# Substitutions in a nanobody against a mite dUTPase-like protein

The starting design was a 114-residue nanobody modelled against a dUTPase-like domain-containing protein from the spider mite Tetranychus urticae. It sat on a patch of loops and strands, touching it with all three CDRs and some framework.

Target sequence: MSFIYCKCSSTPSIIAQAKDKLGYIIYSTADVKLSPNQSAIIKTGIRLKPPQSTFVQCSASPNLLNRSVFVIAPVIKNTFDDEFIIILHNFNNSVVAINAYDELALITLCRAEVSTWTHLPILENFAD

Starting nanobody: QVQLVESGGGLVQAGGSLRLSCAASGSDFSTLMLGWYRQAPGKQRELVAAITSGGRTLYADSVKGRFTLSRDNAKNTVYLQMNSLKPEDTAVYYCNVHTRNDYWGQGTQVTVSS

Folding the sequences together gives this model.
């Protein structure tokens, strides 16, 4: 099972399979300096299309986490049709510099269970 | 629009070294981001190493410390120095220019015997 991607800028990120094959590494497309408590957006120059009933999860590289830089990305579903972006936030007390094509994040393909939710207006016991 | 010619592949014993070359033409070489990918039989093509126009390198974890990528803008060439070769490095090695529409060379075979 794989997701399809395409490049949508002249300087897109590189996508490389992680050594353990549990995901793909996304590299920064830009030089960014983050002051303490500053956020920035990294446009990856790629678009992703995961299979139905799946989504793409994005997790920060260990190097960024060790420097207290957090990575947030939108959930990428089969219906998402926009450039993949990554949001960085510096929780450190010092400036953190990220260079273009540094390892930024790991993206993984995750399965989502299709479910329905039942409202229980009177809650006595959860039986069964 | 960009033409890539790989050379330097061959047969080598484990622990040995090879140097791959990729000569580029048809574009301003100094502005290109180039890389090497490899594909073993029955496997997907995987990144080995890449070098930016400014000379910054990145390496797959499997080759870090053993492979070194460099560029010579005067010769329009990138070089992949492969040391401490292992049988699992056996593959066809492809040169690549990383753009919206990737350009690929025809590949050069590297075979590492045990």
């Amino acid at each position: 099972m794989s997701f399809i991607y395409c490049k949508c800028s002249s300087t897109p990120s590189i996508i490389a399979q992680a050594k353990d094959k549990l995901g793909y590494i996304i590299y920064s497309t830009a030089d960014v300096k983050l002051s303490p408590n500053q956020s920035a957006i990294i446009k990856t120059g790629i678009r992703l299309k995961p299979p139905q009933s799946t989504f793409v999860q994005c997790s920060a590289s260990p190097n960024l986490l060790n420097r207290s830089v957090f990575v947030i990305a939108p959930v990428i579903k089969n219906t998402f049709d926009d450039e993949f972006i990554i949001i960085l936030h510096n929780f450190n007390n010092s400036v953190v510099a990220i260079n273009a094509y540094d390892e930024l994040a790991l993206i993984t393909l995750c399965r989502a269970e299709v479910s329905t939710w039942t409202h229980l207006p009177i809650l006595e016991n959860f039986a069964d | 629009q960009v033409q890539l010619v790989e050379s330097g592949g061959g047969l080598v014993q484990a622990g040995g070294s090879l140097r791959l070359s990729c000569a580029a033409s048809g574009s301003d070489f100094s502005t290109l981001m180039l890389g090497w990918y490899r594909q073993a039989p029955g496997k997907q093509r995987e990144l080995v190493a890449a070098i930016t126009s400014g000379g910054r390198t990145l390496y797959a974890d499997s080759v870090k410390g053993r492979f070194t990528l460099s560029r010579d803008n005067a010769k329009n060439t990138v070089y992949l120095q492969m040391n401490s070769l292992k049988p699992e490095d056996t593959a066809v090695y492809y040169c690549n220019v990383h753009t919206r529409n990737d350009y690929w060379g025809q590949g050069t075979q590297v075979t590492v015997s045990s």

Numbering runs sequentially along each chain, without an antibody scheme. In CDR1, M33 lay against target I14 and Y101. In CDR2, T52, R56 and L58 covered target Y101, N99 and Y27, respectively. CDR3 followed the stretch from target K7 to I14, with binder D102 forming a salt bridge to that lysine.

All structures and binding outcomes here were predicted by computer, and none was measured. Each candidate was built from the incumbent, the best design so far, and compared with it.

## T to N at position 52

Binder T52, in CDR2, rested against target Y101. Replacing it with asparagine was predicted to be advantageous, and this candidate became the incumbent.

N52 kept the contact. Binder A50 now reached Y101 too, while L58 took over from M33 on target I14. The small polar amide may have let CDR2 settle more closely around the tyrosine.

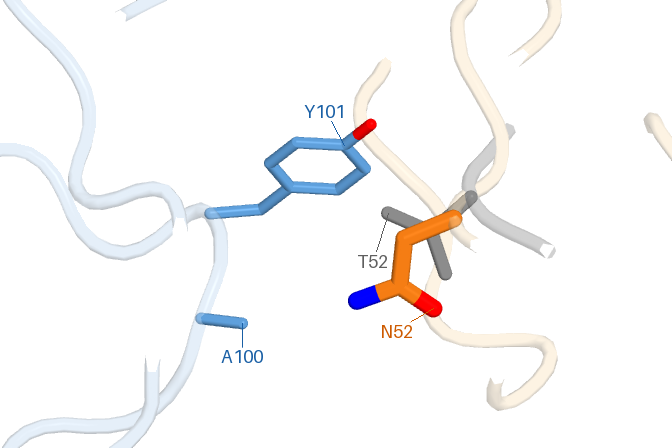
T to N at position 52 beside target A100 and Y101, with the old side chain gray, the new one orange and target residues blue. Dashes in these pictures mark polar contacts in a single prediction; the text goes by what most predictions agree on, which may be fewer bonds.

## M to Q at position 33, T to S at position 99

In CDR1, M33 leaned on target Y101, while T99 in CDR3 only grazed target K7, S10 and P12. The candidate ranked higher, and both substitutions were carried forward.

Q33 still lay against Y101 and added a hydrogen bond to it, whereas S99 stayed as peripheral as the threonine. The new bond was a plausible source of the gain, although neither substitution was tested alone.

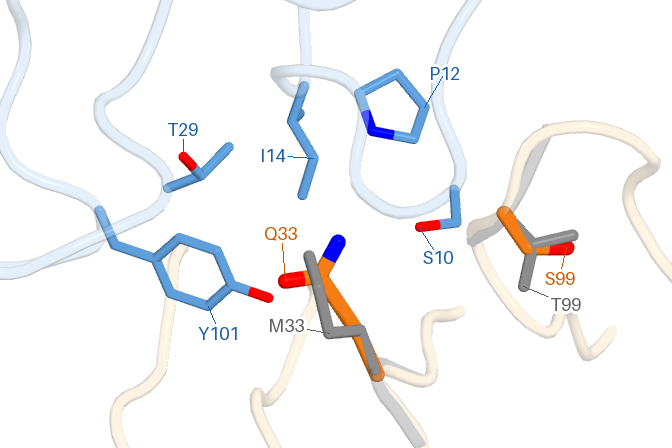
M to Q at position 33 and T to S at position 99, with target S10, P12, I14, T29 and Y101.

## I to V at position 51, R to L at position 56

Both positions were in CDR2. I51 scarcely met target Y101, while R56 lay across target N99, A100 and Y101, hydrogen-bonded to the A100 backbone and formed a salt bridge with the target's D102. Predicted affinity decreased sharply, and the incumbent stayed.

The candidate could not be placed reliably on the target. Leucine offers neither arginine's charge nor its hydrogen bonds, a likely explanation, though the valine may have contributed.

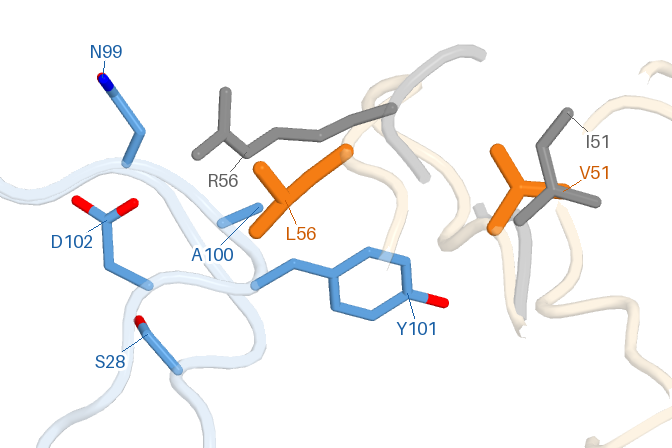
R to L at position 56 and I to V at position 51, laid onto the incumbent's pose near target N99, A100, Y101 and D102.

## D to W at position 102

The binder's D102, in CDR3, was paired with target K7 in a salt bridge. Tryptophan here was predicted to be severely damaging and was dropped.

No dependable binding pose emerged. A bulky neutral ring cannot balance the lysine's charge, so the lost pairing, the added bulk or both were probably responsible.

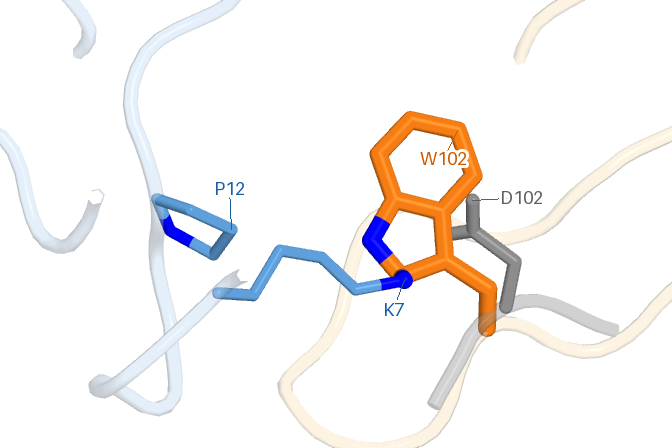
D to W at position 102, with target K7 and P12.

## A to D at position 50, L to Y at position 58, R to E at position 100

In CDR2, A50 touched target Y101, and L58 lay against target I14, Y27 and Y101. In CDR3, R100 contacted target S9 and hydrogen-bonded to the backbone of target C8. Predicted affinity increased greatly, and all three substitutions entered the incumbent.

D50 hydrogen-bonded to Y101 and touched I14, Y58 covered the same residues as the leucine, and E100 rested on C8. Binder Q33 gave up its bond to Y101 for one to the target's P12 backbone, and R56 lost its bond to the A100 backbone.

Aspartate can accept a hydrogen bond from a tyrosine hydroxyl, an aromatic ring suits a hydrophobic patch, and glutamate may be more comfortable than arginine near target K7. Any of these could have helped.

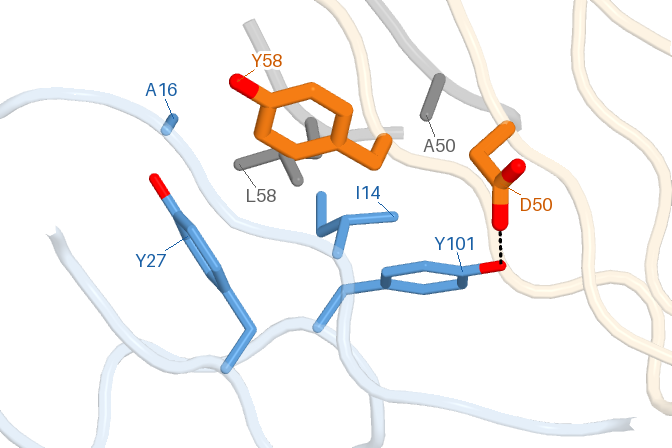
L to Y at position 58 and A to D at position 50, with target I14, A16, Y27 and Y101.

## Q to T at position 33, D to M at position 50, S to E at position 99

Binder Q33 touched target T11 and bonded to the P12 backbone. D50 sat against target I14 and bonded to Y101, while S99 brushed target K7, S9 and S10. Together, the substitutions were predicted to destabilize the complex badly, so none was kept.

The pose became uncertain. Threonine may have been too short to reach P12, and methionine could not replace aspartate's hydrogen bond, but the cause could not be pinned on one position.

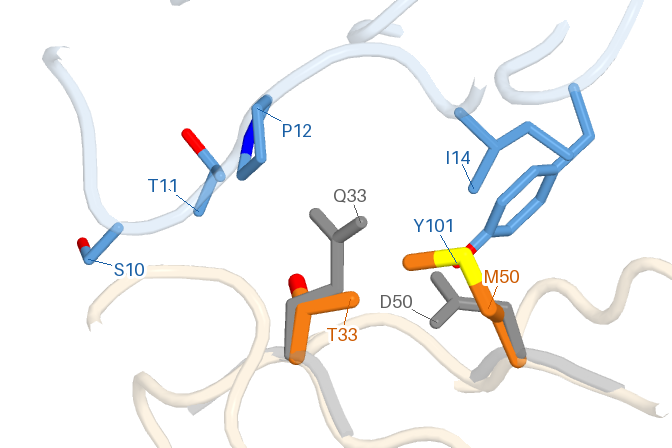
Q to T at position 33 and D to M at position 50, overlaid on the incumbent's pose with target T11, P12, I14 and Y101.

## D to G at position 28, L to Y at position 32

Neither D28 nor L32, both in CDR1, had a lasting contact with the target. The pair was predicted to be tolerated, ranking about level with the incumbent, which remained in place. The new residues also stayed off the interface, consistent with the lack of change.

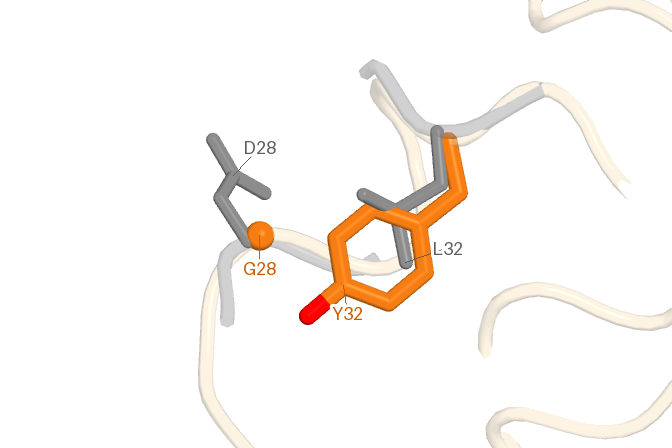
D to G at position 28 and L to Y at position 32, with no target residue near enough to draw.

## R to K at position 56, Y to P at position 58

In the incumbent, R56 formed a salt bridge with target D31, hydrogen-bonded to target N99 and lay over A100 and Y101. Binder Y58 covered target I14, Y27 and Y101. This candidate ranked far lower and was set aside.

It had no trustworthy pose. Lysine keeps the charge but lacks arginine's broad hydrogen-bonding head, while proline removes the aromatic ring and can distort a strand. Either might have been enough.

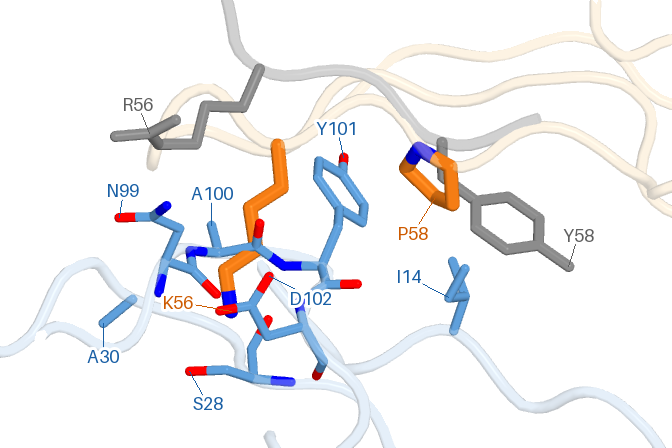
R to K at position 56 and Y to P at position 58, placed on the incumbent's pose near target I14, N99, A100 and Y101.

## G to N at position 54

G54, at the CDR2 turn, made no regular contact with the target. The predicted effect of asparagine was neutral, and the incumbent was retained. N54 just brushed target D31, apparently too lightly to matter.

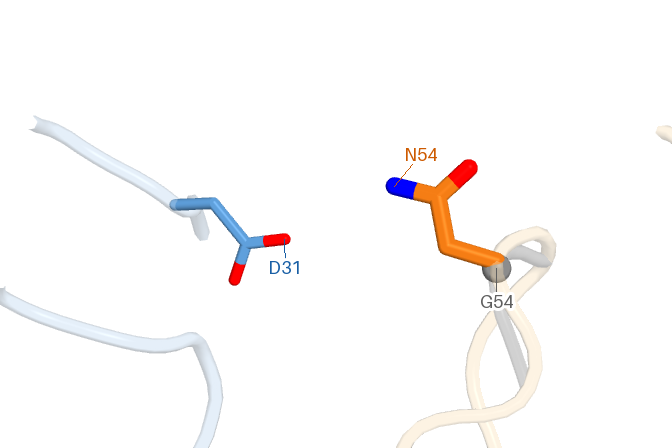
G to N at position 54, with target D31.

## D to A at position 50, Y to L at position 58, E to P at position 100

These substitutions restored two starting residues and put proline in CDR3. Beforehand, D50 bonded to target Y101, Y58 covered target I14, Y27 and Y101, and E100 touched target C8. The predicted effect was strongly negative, and the candidate was discarded.

A50 and L58 kept their predecessors' neighbours, and P100 met target K7 and S9. The hydrogen bond from position 50 vanished, and although binder Q33 bonded to Y101 again, the I51 backbone no longer did. This suggested that D50 and Y58 fitted the patch better, though the proline could also have been costly.

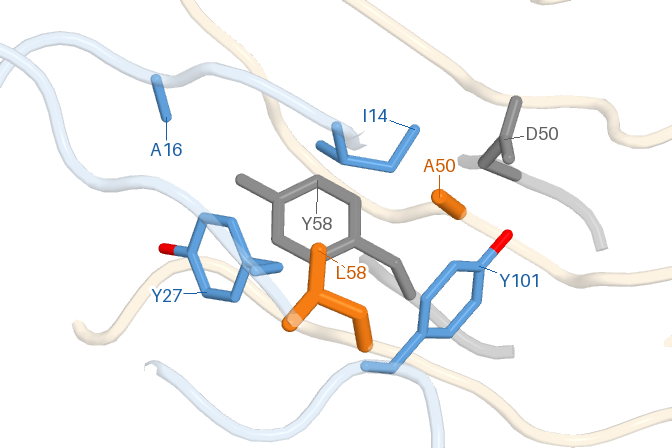
Y to L at position 58 and D to A at position 50, with target I14, A16, Y27 and Y101.

## N to Y at position 52

Binder N52 lay against target Y101 and hydrogen-bonded to it through its own backbone. With tyrosine there, predicted affinity fell steeply, so asparagine stayed.

Y52 kept those interactions, reached target T29 and A100, and bonded to the T29 backbone. However, binder R56 lost its packing against target D31 and its hydrogen bond to target N99. The large ring probably crowded the arginine, costing more than the extra contacts were worth.

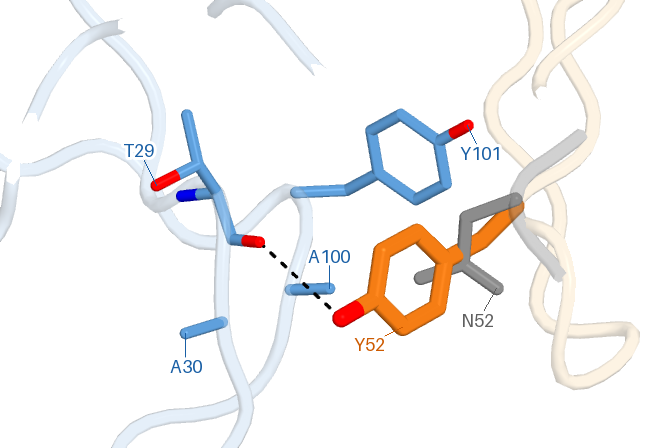
N to Y at position 52, with target T29, A30, A100 and Y101.

## G to S at position 55

G55, also in the CDR2 turn, stood clear of the target. Serine left predicted affinity essentially unchanged and was not adopted. It found no stable partner either, and the turn seemed to have room for it.

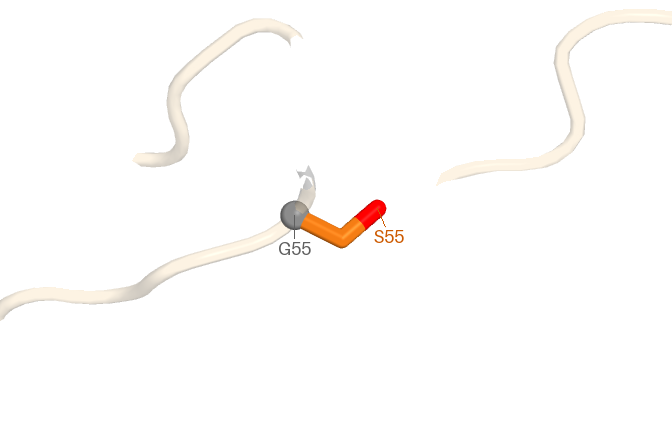
G to S at position 55, with no target residue close enough to show.

## G to N at position 54, G to S at position 55

This candidate replaced both turn glycines, neither of which engaged the target. It ranked alongside the incumbent without displacing it.

Neither new side chain made a steady contact. Binder R56 lost its hydrogen bond to target N99, suggesting that this bond alone was dispensable.

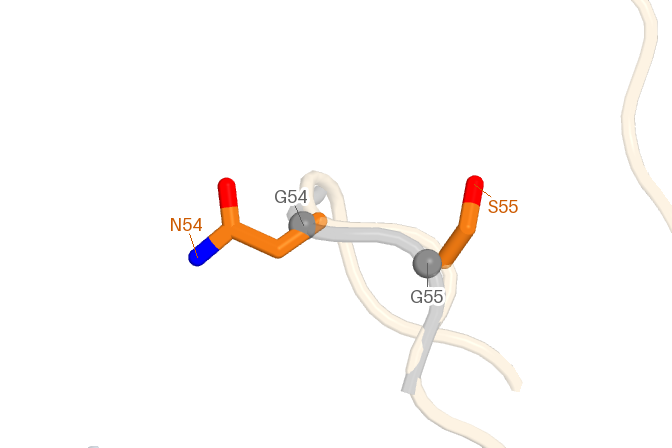
G to N at position 54 and G to S at position 55, with no target residue within drawing range.

## T to D at position 31, D to H at position 50, N to T at position 96

T31 in CDR1 skimmed target T11, and N96 in CDR3 skimmed target K7. D50 was more involved, touching target I14 and bonding to Y101. The combination was predicted to be highly damaging and went no further.

No convincing pose was found. Histidine is bulkier than aspartate and lacks its negative charge, making position 50 the main suspect, though the other substitutions could not be excluded.

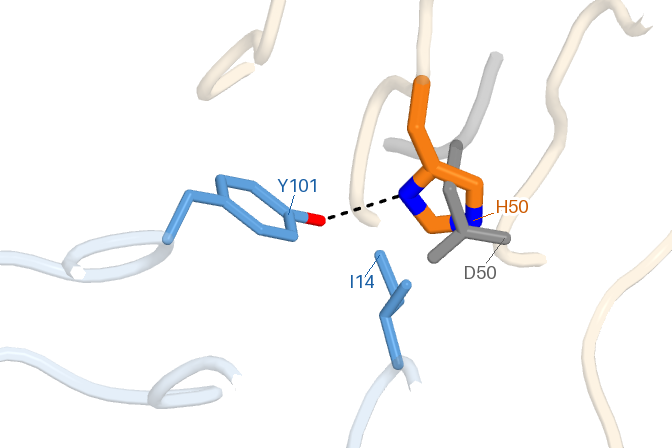
D to H at position 50, with target I14 and Y101.

## D to L at position 50, T to F at position 57

Binder D50 contacted target I14 and hydrogen-bonded to Y101, which T57 in CDR2 only grazed. The candidate ranked well below the incumbent and was rejected.

Its position on the target was again unresolved. Leucine, like methionine and histidine, may have been too large for a spot that had accommodated alanine and aspartate. Each of those larger residues came with other substitutions, however, so this remained an inference.

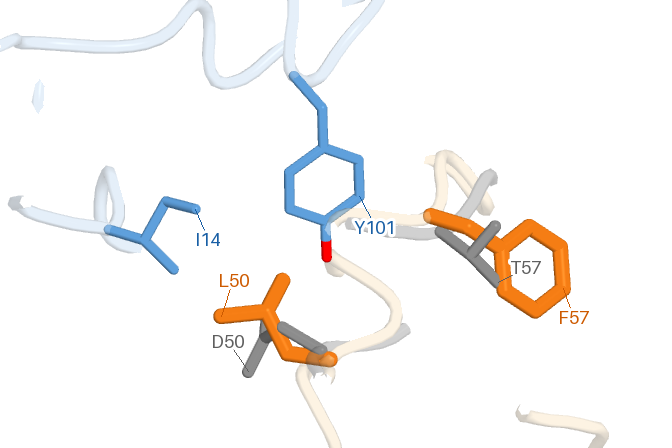
D to L at position 50 and T to F at position 57, superimposed on the incumbent's pose with target I14 and Y101.

## R to N at position 56, Y to I at position 58

Binder R56 spanned target D31, N99, A100 and Y101, and Y58 sat on target I14, Y27 and Y101. Predicted affinity decreased, and the incumbent held.

I58 kept the same partners, but N56 reached only Y101, leaving no salt bridge to D31. Binder Q33 swung from target T11 and P12 back to Y101. The shorter, uncharged residue at 56 probably hurt, perhaps along with the missing ring at 58.

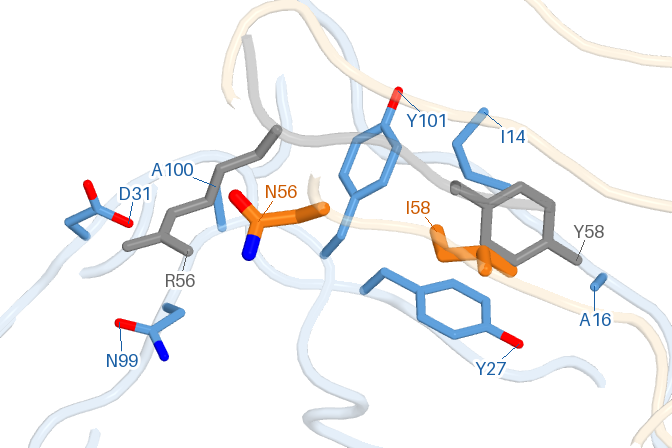
R to N at position 56 and Y to I at position 58, with target I14, Y27, D31, N99, A100 and Y101.

## L to Y at position 32

Binder L32, which had no persistent target contact, was now changed alone. Tyrosine was predicted to be tolerated but brought no gain, so it was left out. Y32 remained off the interface, which likely explained the indifference.

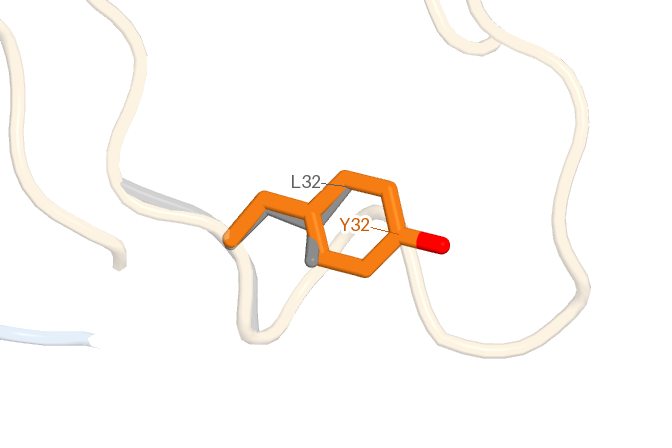
L to Y at position 32, with no target residue nearby to draw.

## D to G at position 28

Binder D28, likewise away from the target, was also changed alone. Glycine was predicted to destabilize the complex substantially and was not kept.

G28 made no contact, yet hydrogen bonds disappeared elsewhere: binder Q33 to the target's P12 backbone, the binder's I51 backbone to target Y101, and binder H98 to target K7. Glycine might have loosened CDR1, but the contacts did not explain why it had been tolerated alongside Y32.

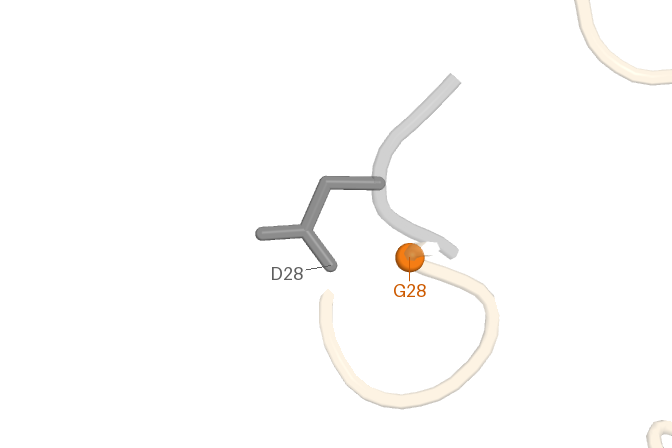
D to G at position 28, with no target residue close enough to appear.

## The final design and what the target wants

The best design was the incumbent carrying Q33, D50, N52, Y58, S99 and E100. It ranked far higher than the start, with a confidently predicted interface.

Final nanobody: QVQLVESGGGLVQAGGSLRLSCAASGSDFSTLQLGWYRQAPGKQRELVADINSGGRTYYADSVKGRFTLSRDNAKNTVYLQMNSLKPEDTAVYYCNVHSENDYWGQGTQVTVSS

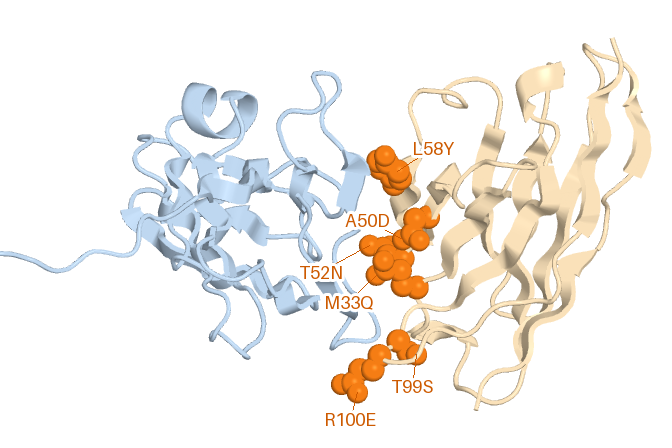
The whole final complex, with the target pale blue, the binder pale orange and side chains that differ from the start as orange spheres.

The predictions favored a CDR2 built around target Y101. That meant a short hydrogen-bond acceptor such as aspartate at binder position 50, backbone hydrogen bonds from 51 and 52, and a compact asparagine at 52. They also favored a long, positive arginine at 56 reaching target D31, and a tyrosine at 58 over target I14, Y27 and Y101. Among these side chains, only the one at 52 was tested alone.

Elsewhere, the preferred design used glutamine at 33 to reach the target's P12 backbone, glutamate at 100 against target C8, and H98 and an acidic D102 to hold target K7. In the framework, L47 touched target I14 and D61 paired with target K19.

Positions 32, 54 and 55 accepted the substitutions tried without predicted benefit. The predictions argued against bulky rings at 52 and 102, against glycine alone at 28 and, less directly, against larger residues at 50 or giving up R56 and Y58.